# Nanobody design against a FeoA-like domain

The target is the ferrous iron transporter FeoA-like domain-containing protein from Thermoprotei.

Target sequence: MIPLSTAQEGSLVRVVNVMSGKGLMLRLAELGITPGSIVRVVKVFGSGPILLDVKGSRIAIGRGAAMKIFVEVIGGER

Starting nanobody, numbered sequentially along the chain: QVQLVESGGGLVQAGGSLRLSCAASGRTSSLDNTGWFRQAPGKEREIVGAILLGSGETYYADSVRGRVTISRDYAQNTVYLQMNSLKPEDTAVYYCAASRGHPFIIALRESAFDYWGQGTQVTVSS

Modelled complex:
């Protein structure tokens, strides 16, 4: 289990836990990011946000928020 | 109660540069994110990039990555799109858009943005 902020570009991850306040947690749920969800890490920019694919939707998430989402790596690149 | 006005568009030669401005007015303290979109004739509007106003983190679409920079001026409630190495395929109407949502996360689609400017034309000649 690792923070989403440390996941490598191209990895496929499963959300294990979200350790945020209620506001971010609710927004993530609205975007399909809840425990059990499958998320692909599309791009990891150096000092920029992390680009995710959640069921075909592209979502940009800031590093500070990504630190509060804990995932397990279940695959890579494909 | 938020108004967005783009400026800085115009005609430029290929290889040239332009800086677009998006000035926000009204109840701007509730804005979490600003995005830049563009629409070429006969095409759907597409995202160019976005800035998460809470952190200053920026996202850029692959088609423009390395050639554009988004920045902001908090004192003037203005977000900029600096475009370099312009190509004829960059010709489009450019729109700024703003969202209320969460300062650290945004879906990269038009429906995620609540306020839109009128657009500014950028034309890149060969």
């Amino acid at each position: 289990m690792i923070p989403l902020s440390t996941a490598q570009e191209g990895s496929l991850v499963r959300v294990v836990n979200v350790m945020s306040g209620k506001g971010l947690m609710l927004r993530l749920a609205e975007l399909g990011i809840t425990p059990g969800s499958i998320v692909r890490v599309v791009k990891v920019f150096g000092s920029g946000p992390i680009l995710l694919d959640v069921k075909g939707s592209r979502i940009a998430i800031g590093r500070g928020a990504a630190m509060k989402i804990f995932v397990e790596v279940i695959g890579g690149e494909r | 109660q938020v108004q967005l006005v783009e400026s800085g568009g115009g005609l430029v030669q290929a290889g040239g540069s332009l800086r677009l401005s998006c000035a926000a007015s009204g109840r701007t303290s509730s804005l979490d994110n600003t995005g830049w979109f563009r629409q070429a004739p006969g095409k759907e509007r597409e995202i160019v990039g976005a800035i998460l106003l809470g952190s200053g983190e920026t996202y850029y679409a692959d088609s423009v990555r390395g050639r554009v920079t988004i920045s902001r001026d908090y004192a003037q409630n203005t977000v900029y799109l600096q475009m370099n190495s312009l190509k004829p395929e960059d010709t489009a109407v450019y729109y700024c858009a703003a969202s209320r949502g969460h300062p650290f996360i945004i879906a990269l689609r038009e429906s995620a943005f609540d306020y839109w400017g009128q657009g500014t034309q950028v034309t890149v000649s060969s």

All structures and binding outcomes here were computed rather than measured.

## Step 1

L to S at position 108, in CDR3, seemed in the prediction to diminish affinity sharply. L108 had made a backbone hydrogen bond with the target's R58 and rested against R58 and A60. Serine offers little nonpolar surface, but the variant could not be docked reliably, so its contacts were unknown.

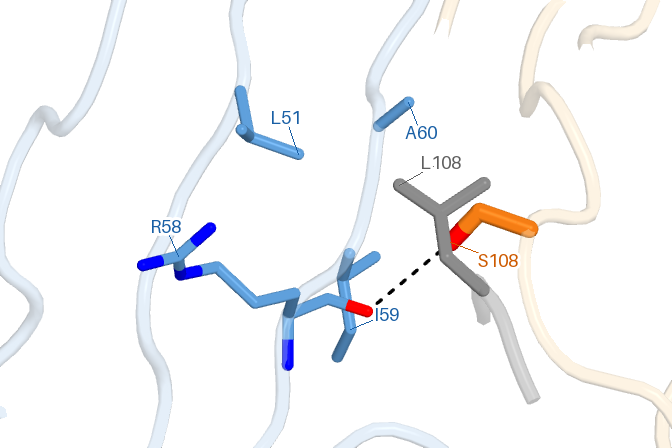
L to S at position 108 near the target's R58 and A60, with the old side chain gray, the new one orange and target residues blue. The close-ups each come from a single predicted structure, whose polar contacts are dashed; the text goes by what most predictions agree on, which may be fewer bonds.

## Step 2

Under L to K at position 108, predicted affinity moved far downward, again without a trustworthy binding mode. A positive charge beside the target's R58 may have been unwelcome. The starting nanobody remained the best design so far.

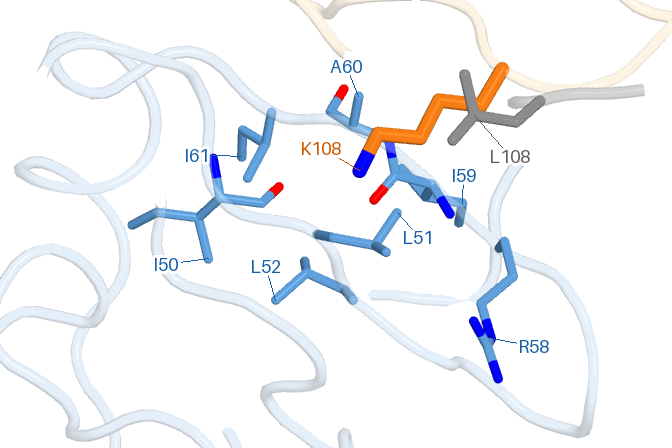
L to K at position 108, overlaid on the earlier pose, near the target's R58, I59 and A60.

## Step 3

The variant with T to A at position 58, in CDR2, was predicted to bind better and was carried forward. Both side chains only grazed the target's G48 and P49, so local contacts did not explain the gain, although the binder's L108 now also reached the target's I59.

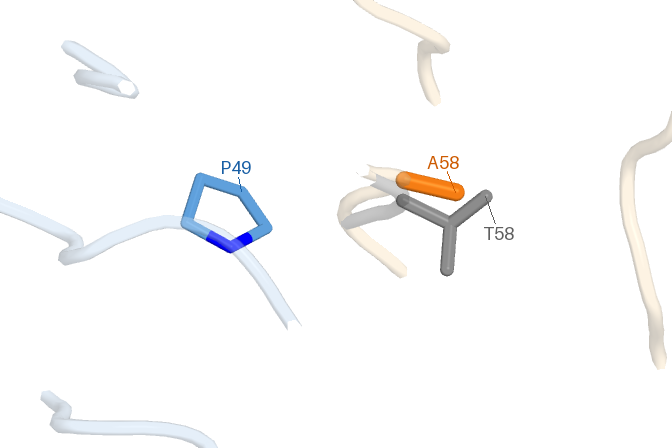
T to A at position 58, beside the target's P49.

## Step 4

With Y to W at position 59, in CDR2, the modelled complex was likely looser than with the best design so far. Tyrosine had lain against F45 and L51 on the target's strands. Tryptophan kept F45 but exchanged L51 for P49, suggesting that the larger ring fitted this patch less well.

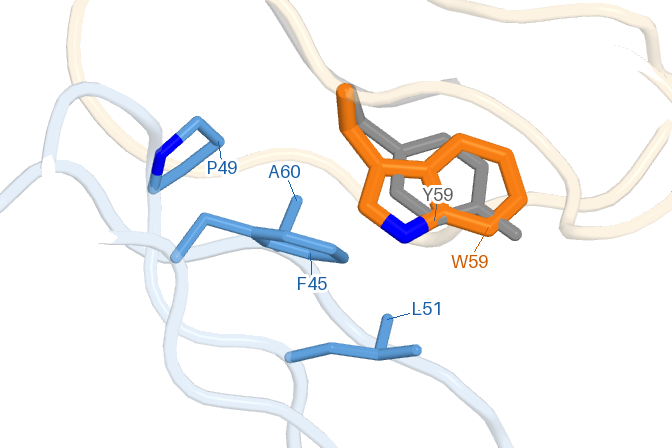
Y to W at position 59, with the target's F45, P49 and L51.

## Step 5

Combining L to F at position 52 in CDR2 with A to E at position 107 in CDR3 gave a stronger predicted binder, and both were kept. Both original residues had made only glancing contact. F52 spread its ring over the target's P49, A60, I61 and G62, while E107 formed a salt bridge with the target's R27 and touched L31. Either could have supplied the gain.

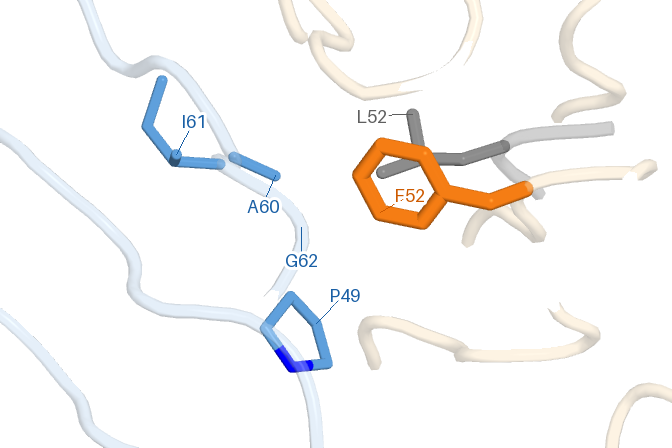
L to F at position 52, with the target's P49, A60, I61 and G62.

## Step 6

Our model estimated that F to E at position 104, in CDR3, boosted binding, making this the best design so far. Glutamate preserved the backbone hydrogen bond with the target's G62 and the contact with A65, and added a hydrogen bond to the A65 backbone. Exposed amides at the start of a helix, as here, tend to welcome a carboxylate.

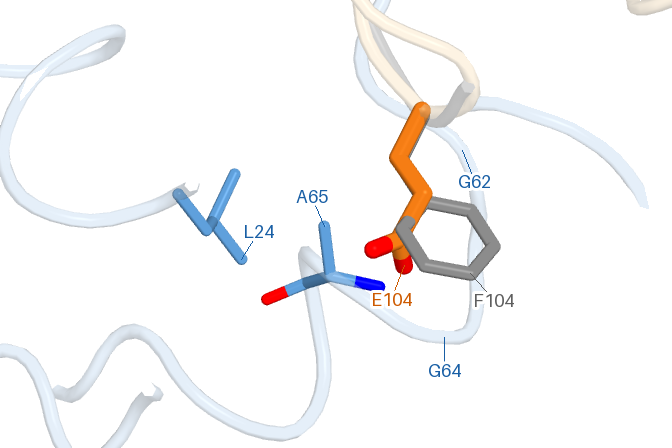
F to E at position 104, with the target's G62, G64 and A65.

## Step 7

Y to Q at position 59 seemed to diminish predicted affinity. Glutamine hydrogen-bonded to the backbone of the target's P49 and touched L51 and A60, but left F45. The salt bridge from the binder's D62 to the target's K43 also disappeared. The new polar bond apparently did not repay these losses.

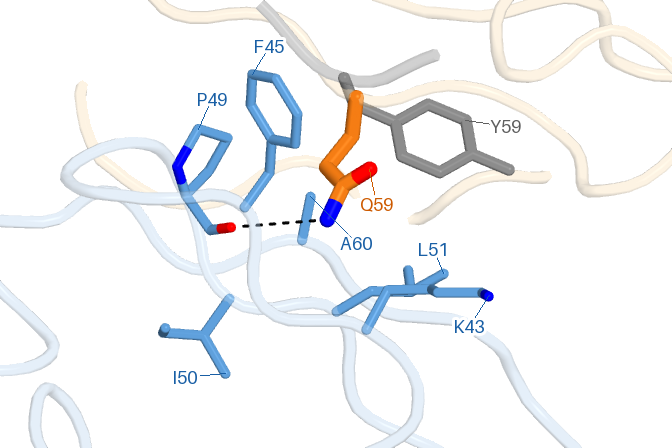
Y to Q at position 59, with the target's K43, F45, P49 and L51.

## Step 8

Under Y to K at position 59, computed affinity fell steeply. Lysine still reached the target's F45 and L51, though the binder's E57 slipped off the target's G48 and G62. A flexible, charged chain was probably a poor substitute for a ring on this hydrophobic patch, particularly near the target's K43.

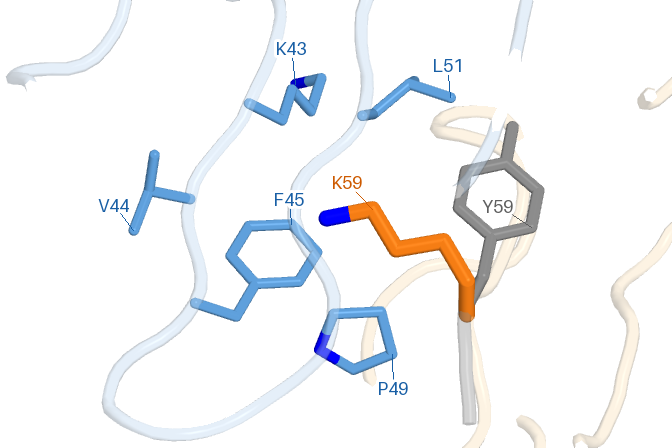
Y to K at position 59, with the target's K43, F45 and L51.

## Step 9

The variant with I to Y at position 105, in CDR3, was predicted to bind about as well and was not adopted. Isoleucine had sat between the target's helix (L24, R27, L28, L31) and strand (I61). Tyrosine traded L28 for I59, while the side-chain bonds of the binder's E104 and E107 were lost. The ring's own packing may have compensated.

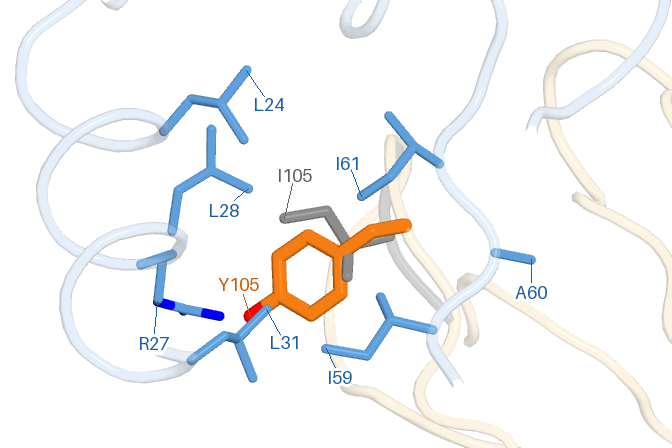
I to Y at position 105, among the target's L24, R27, L28, L31, I59 and I61.

## Step 10

With E to Y at position 57 in CDR2 and E to P at position 104, the modelled complex was likely much looser. Y57 lay on the target's F45 and G48 and gave up glutamate's hydrogen bond to the R63 backbone. P104 kept the backbone bond with the target's G62 but lost the bond to A65. Two polar anchors went together, so their costs could not be separated.

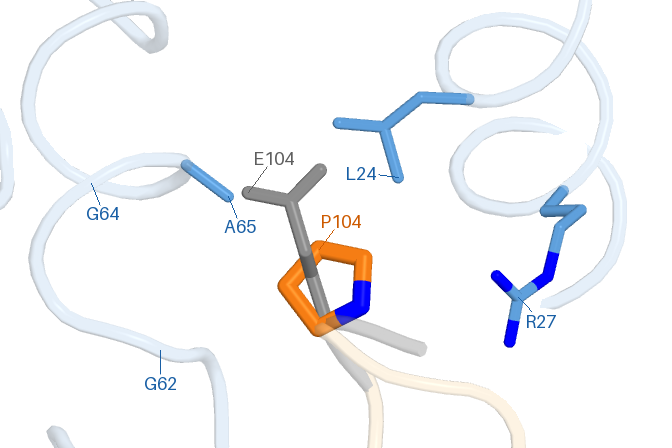
E to P at position 104, with the target's L24, G62 and A65.

## Step 11

The variant with I to F at position 106, in CDR3, was a much weaker predicted binder than the best design so far. Phenylalanine kept the backbone hydrogen bond with the target's A60 and added packing there. However, the binder's I105 lost the target's L31 and its E107 lost the salt bridge, as though the ring had displaced its neighbours.

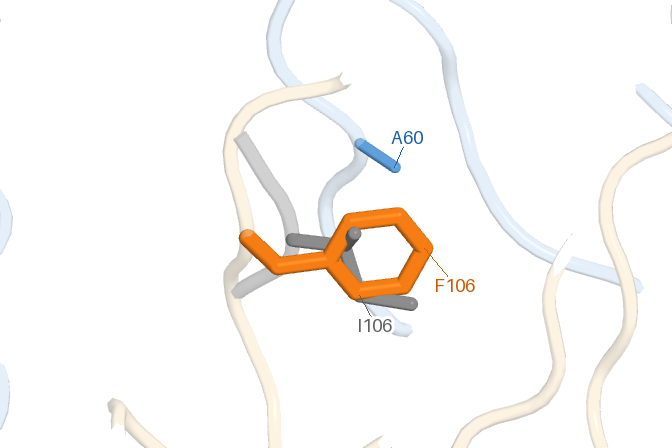
I to F at position 106, beside the target's A60.

## Step 12

Our model estimated that I to L at position 105 diminished binding. Leucine kept the target's L24, R27, L28 and I61 but no longer reached L31. The two side chains are equally large, so shape may have mattered, though the contacts offered no firm explanation.

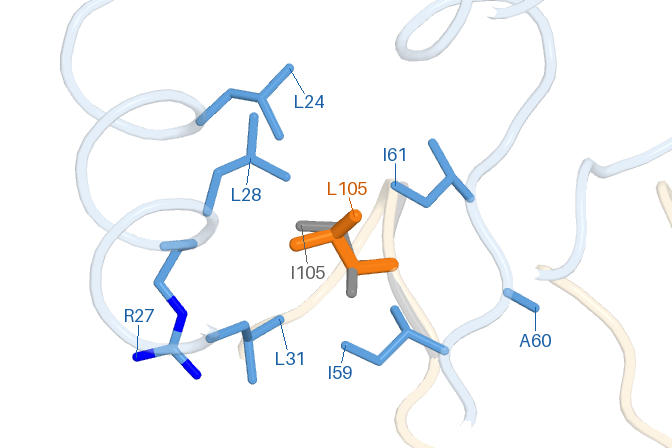
I to L at position 105, among the target's L24, R27, L28, L31 and I61.

## Step 13

Together, F to L at position 52 and E to Q at position 104 seemed to lower predicted affinity. L52 gave up the ring's broad footprint and merely brushed the target's G62. Q104 lacked the charge but hydrogen-bonded to the backbone of the target's G62, G64 and A65. The contacts pointed toward position 52, without isolating it.

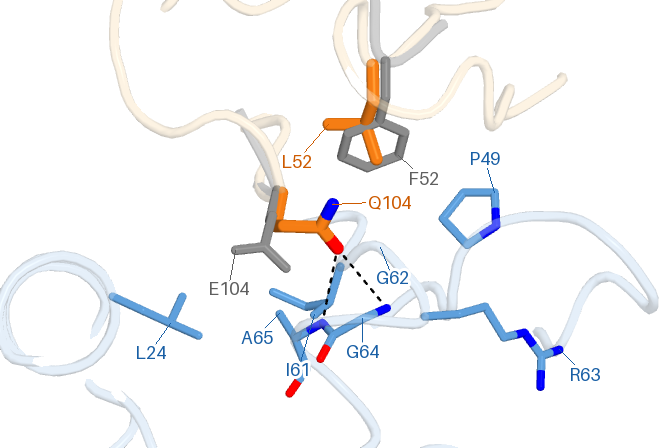
E to Q at position 104 and F to L at position 52, with the target's P49, I61, G62, G64 and A65.

## Step 14

Under I to V at position 105, predicted affinity hardly moved, and isoleucine stayed. Valine touched only the target's R27 and I61, while the binder's E107 and L108 picked up the target's I59 and A60, perhaps compensating. Since valine also lacked L31, that loss alone could not explain leucine's result.

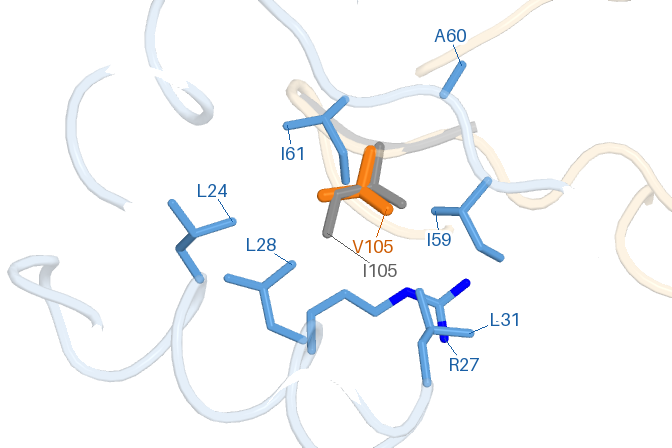
I to V at position 105, among the target's L24, R27, L28, L31 and I61.

## Step 15

The variant with I to S at position 105 and L to I at position 108 was expected to bind worse. Serine exchanged all of isoleucine's packing for a hydrogen bond to the target's R27, whereas I108 reproduced leucine's contacts with the target's R58. Emptying the hydrophobic groove was the likelier cause, though neither replacement was tested alone.

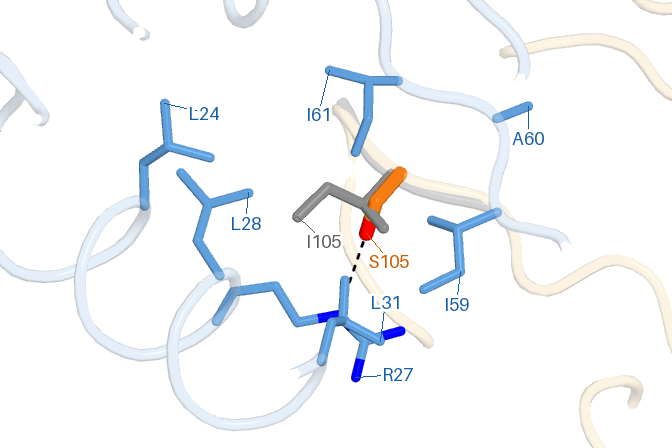
I to S at position 105, among the target's L24, R27, L28, L31 and I61.

## Step 16

With E to V at position 107, the modelled complex was likely about as tight, and glutamate was retained. Valine lost the salt bridge to the target's R27 but still touched L31, and the binder's R109 gained a hydrogen bond to the target's S57. The salt bridge therefore looked dispensable.

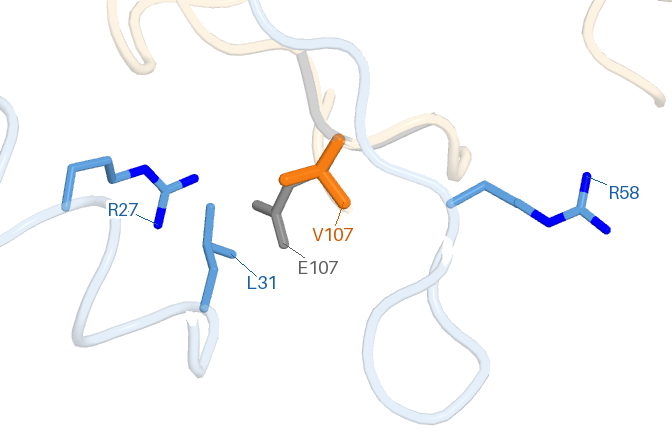
E to V at position 107, with the target's R27 and L31.

## Step 17

The variant with E to I at position 104 was a far weaker predicted binder than the best design so far. Isoleucine kept the backbone bond with the target's G62 and lay against L24 and A65, but could not hydrogen-bond to the A65 backbone. As with phenylalanine, nonpolar contact appeared a poor substitute for capping the helix.

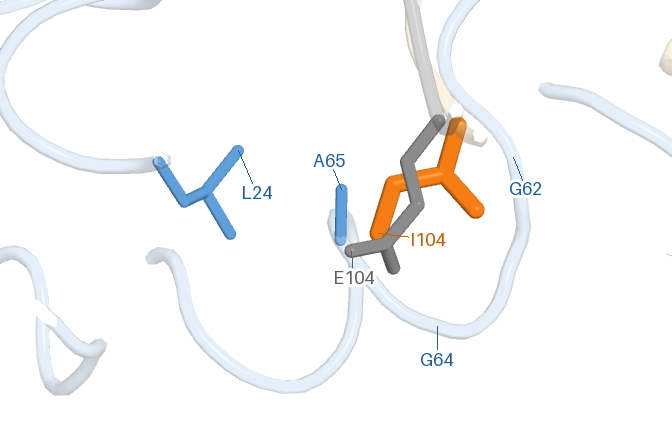
E to I at position 104, with the target's L24, G62 and A65.

## Step 18

Our model estimated that I to Y at position 106 greatly diminished binding. Like phenylalanine, tyrosine kept the backbone bond with the target's A60 and pressed against it, while the binder's I105 again lost the target's L31. Aromatic bulk here probably disturbed the seating of the loop.

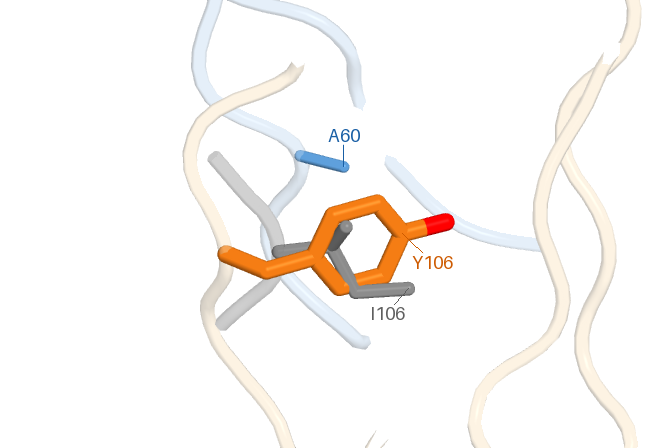
I to Y at position 106, beside the target's A60.

## Step 19

Y to I at position 59 with L to G at position 108 seemed to diminish predicted affinity. The binder's I59 touched the target's F45, P49 and A60 but lost L51. G108 kept the backbone bond with the target's R58, showing that this design could dock without a side chain there, but gave up the packing. Either loss could have been responsible.

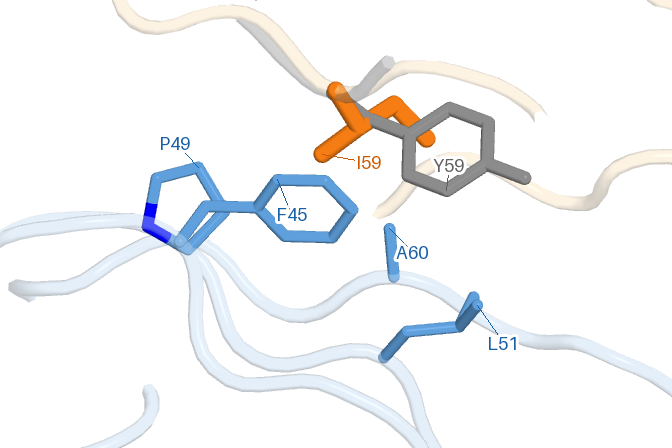
Y to I at position 59, with the target's F45, P49, L51 and A60.

## What this target wants

The best design came from step 6 and was predicted to bind far better than the start, with a confidently modelled interface. It carried L to F at position 52, T to A at position 58, F to E at position 104 and A to E at position 107.

Final sequence: QVQLVESGGGLVQAGGSLRLSCAASGRTSSLDNTGWFRQAPGKEREIVGAIFLGSGEAYYADSVRGRVTISRDYAQNTVYLQMNSLKPEDTAVYYCAASRGHPEIIELRESAFDYWGQGTQVTVSS

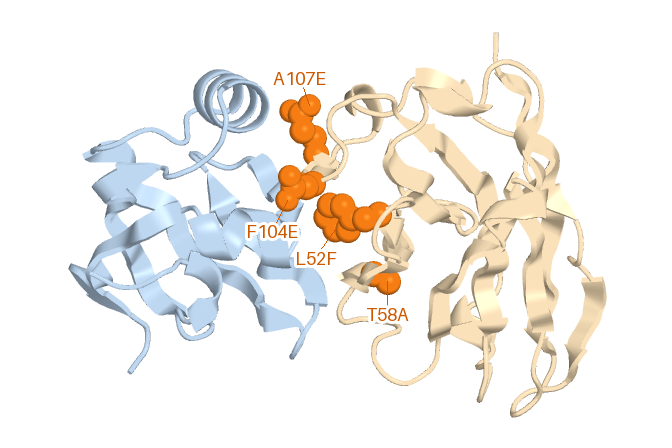
The final complex, with the target pale blue, the binder pale orange and side chains that differ from the start as orange spheres.

The predictions favored a CDR3 that paired its backbone, at positions 104, 106 and 108, with the target's G62, A60 and R58. Along that stretch they favored glutamate at 104 to cap the helix, and isoleucine, valine or tyrosine at 105 in the hydrophobic groove. Isoleucine was preferred at 106 and leucine at 108, while 107 accepted glutamate or valine against the target's L31.

In CDR2, they favored tyrosine at 59 over the target's F45 and L51, and alanine over threonine at 58. Phenylalanine at 52 and glutamate at 57 also looked useful, though both were tested only in paired replacements.

The predictions argued against nonpolar side chains at the binder's position 104, leucine at 105, aromatic rings at 106, serine or lysine at 108, and every substitute tried at 59, above all lysine.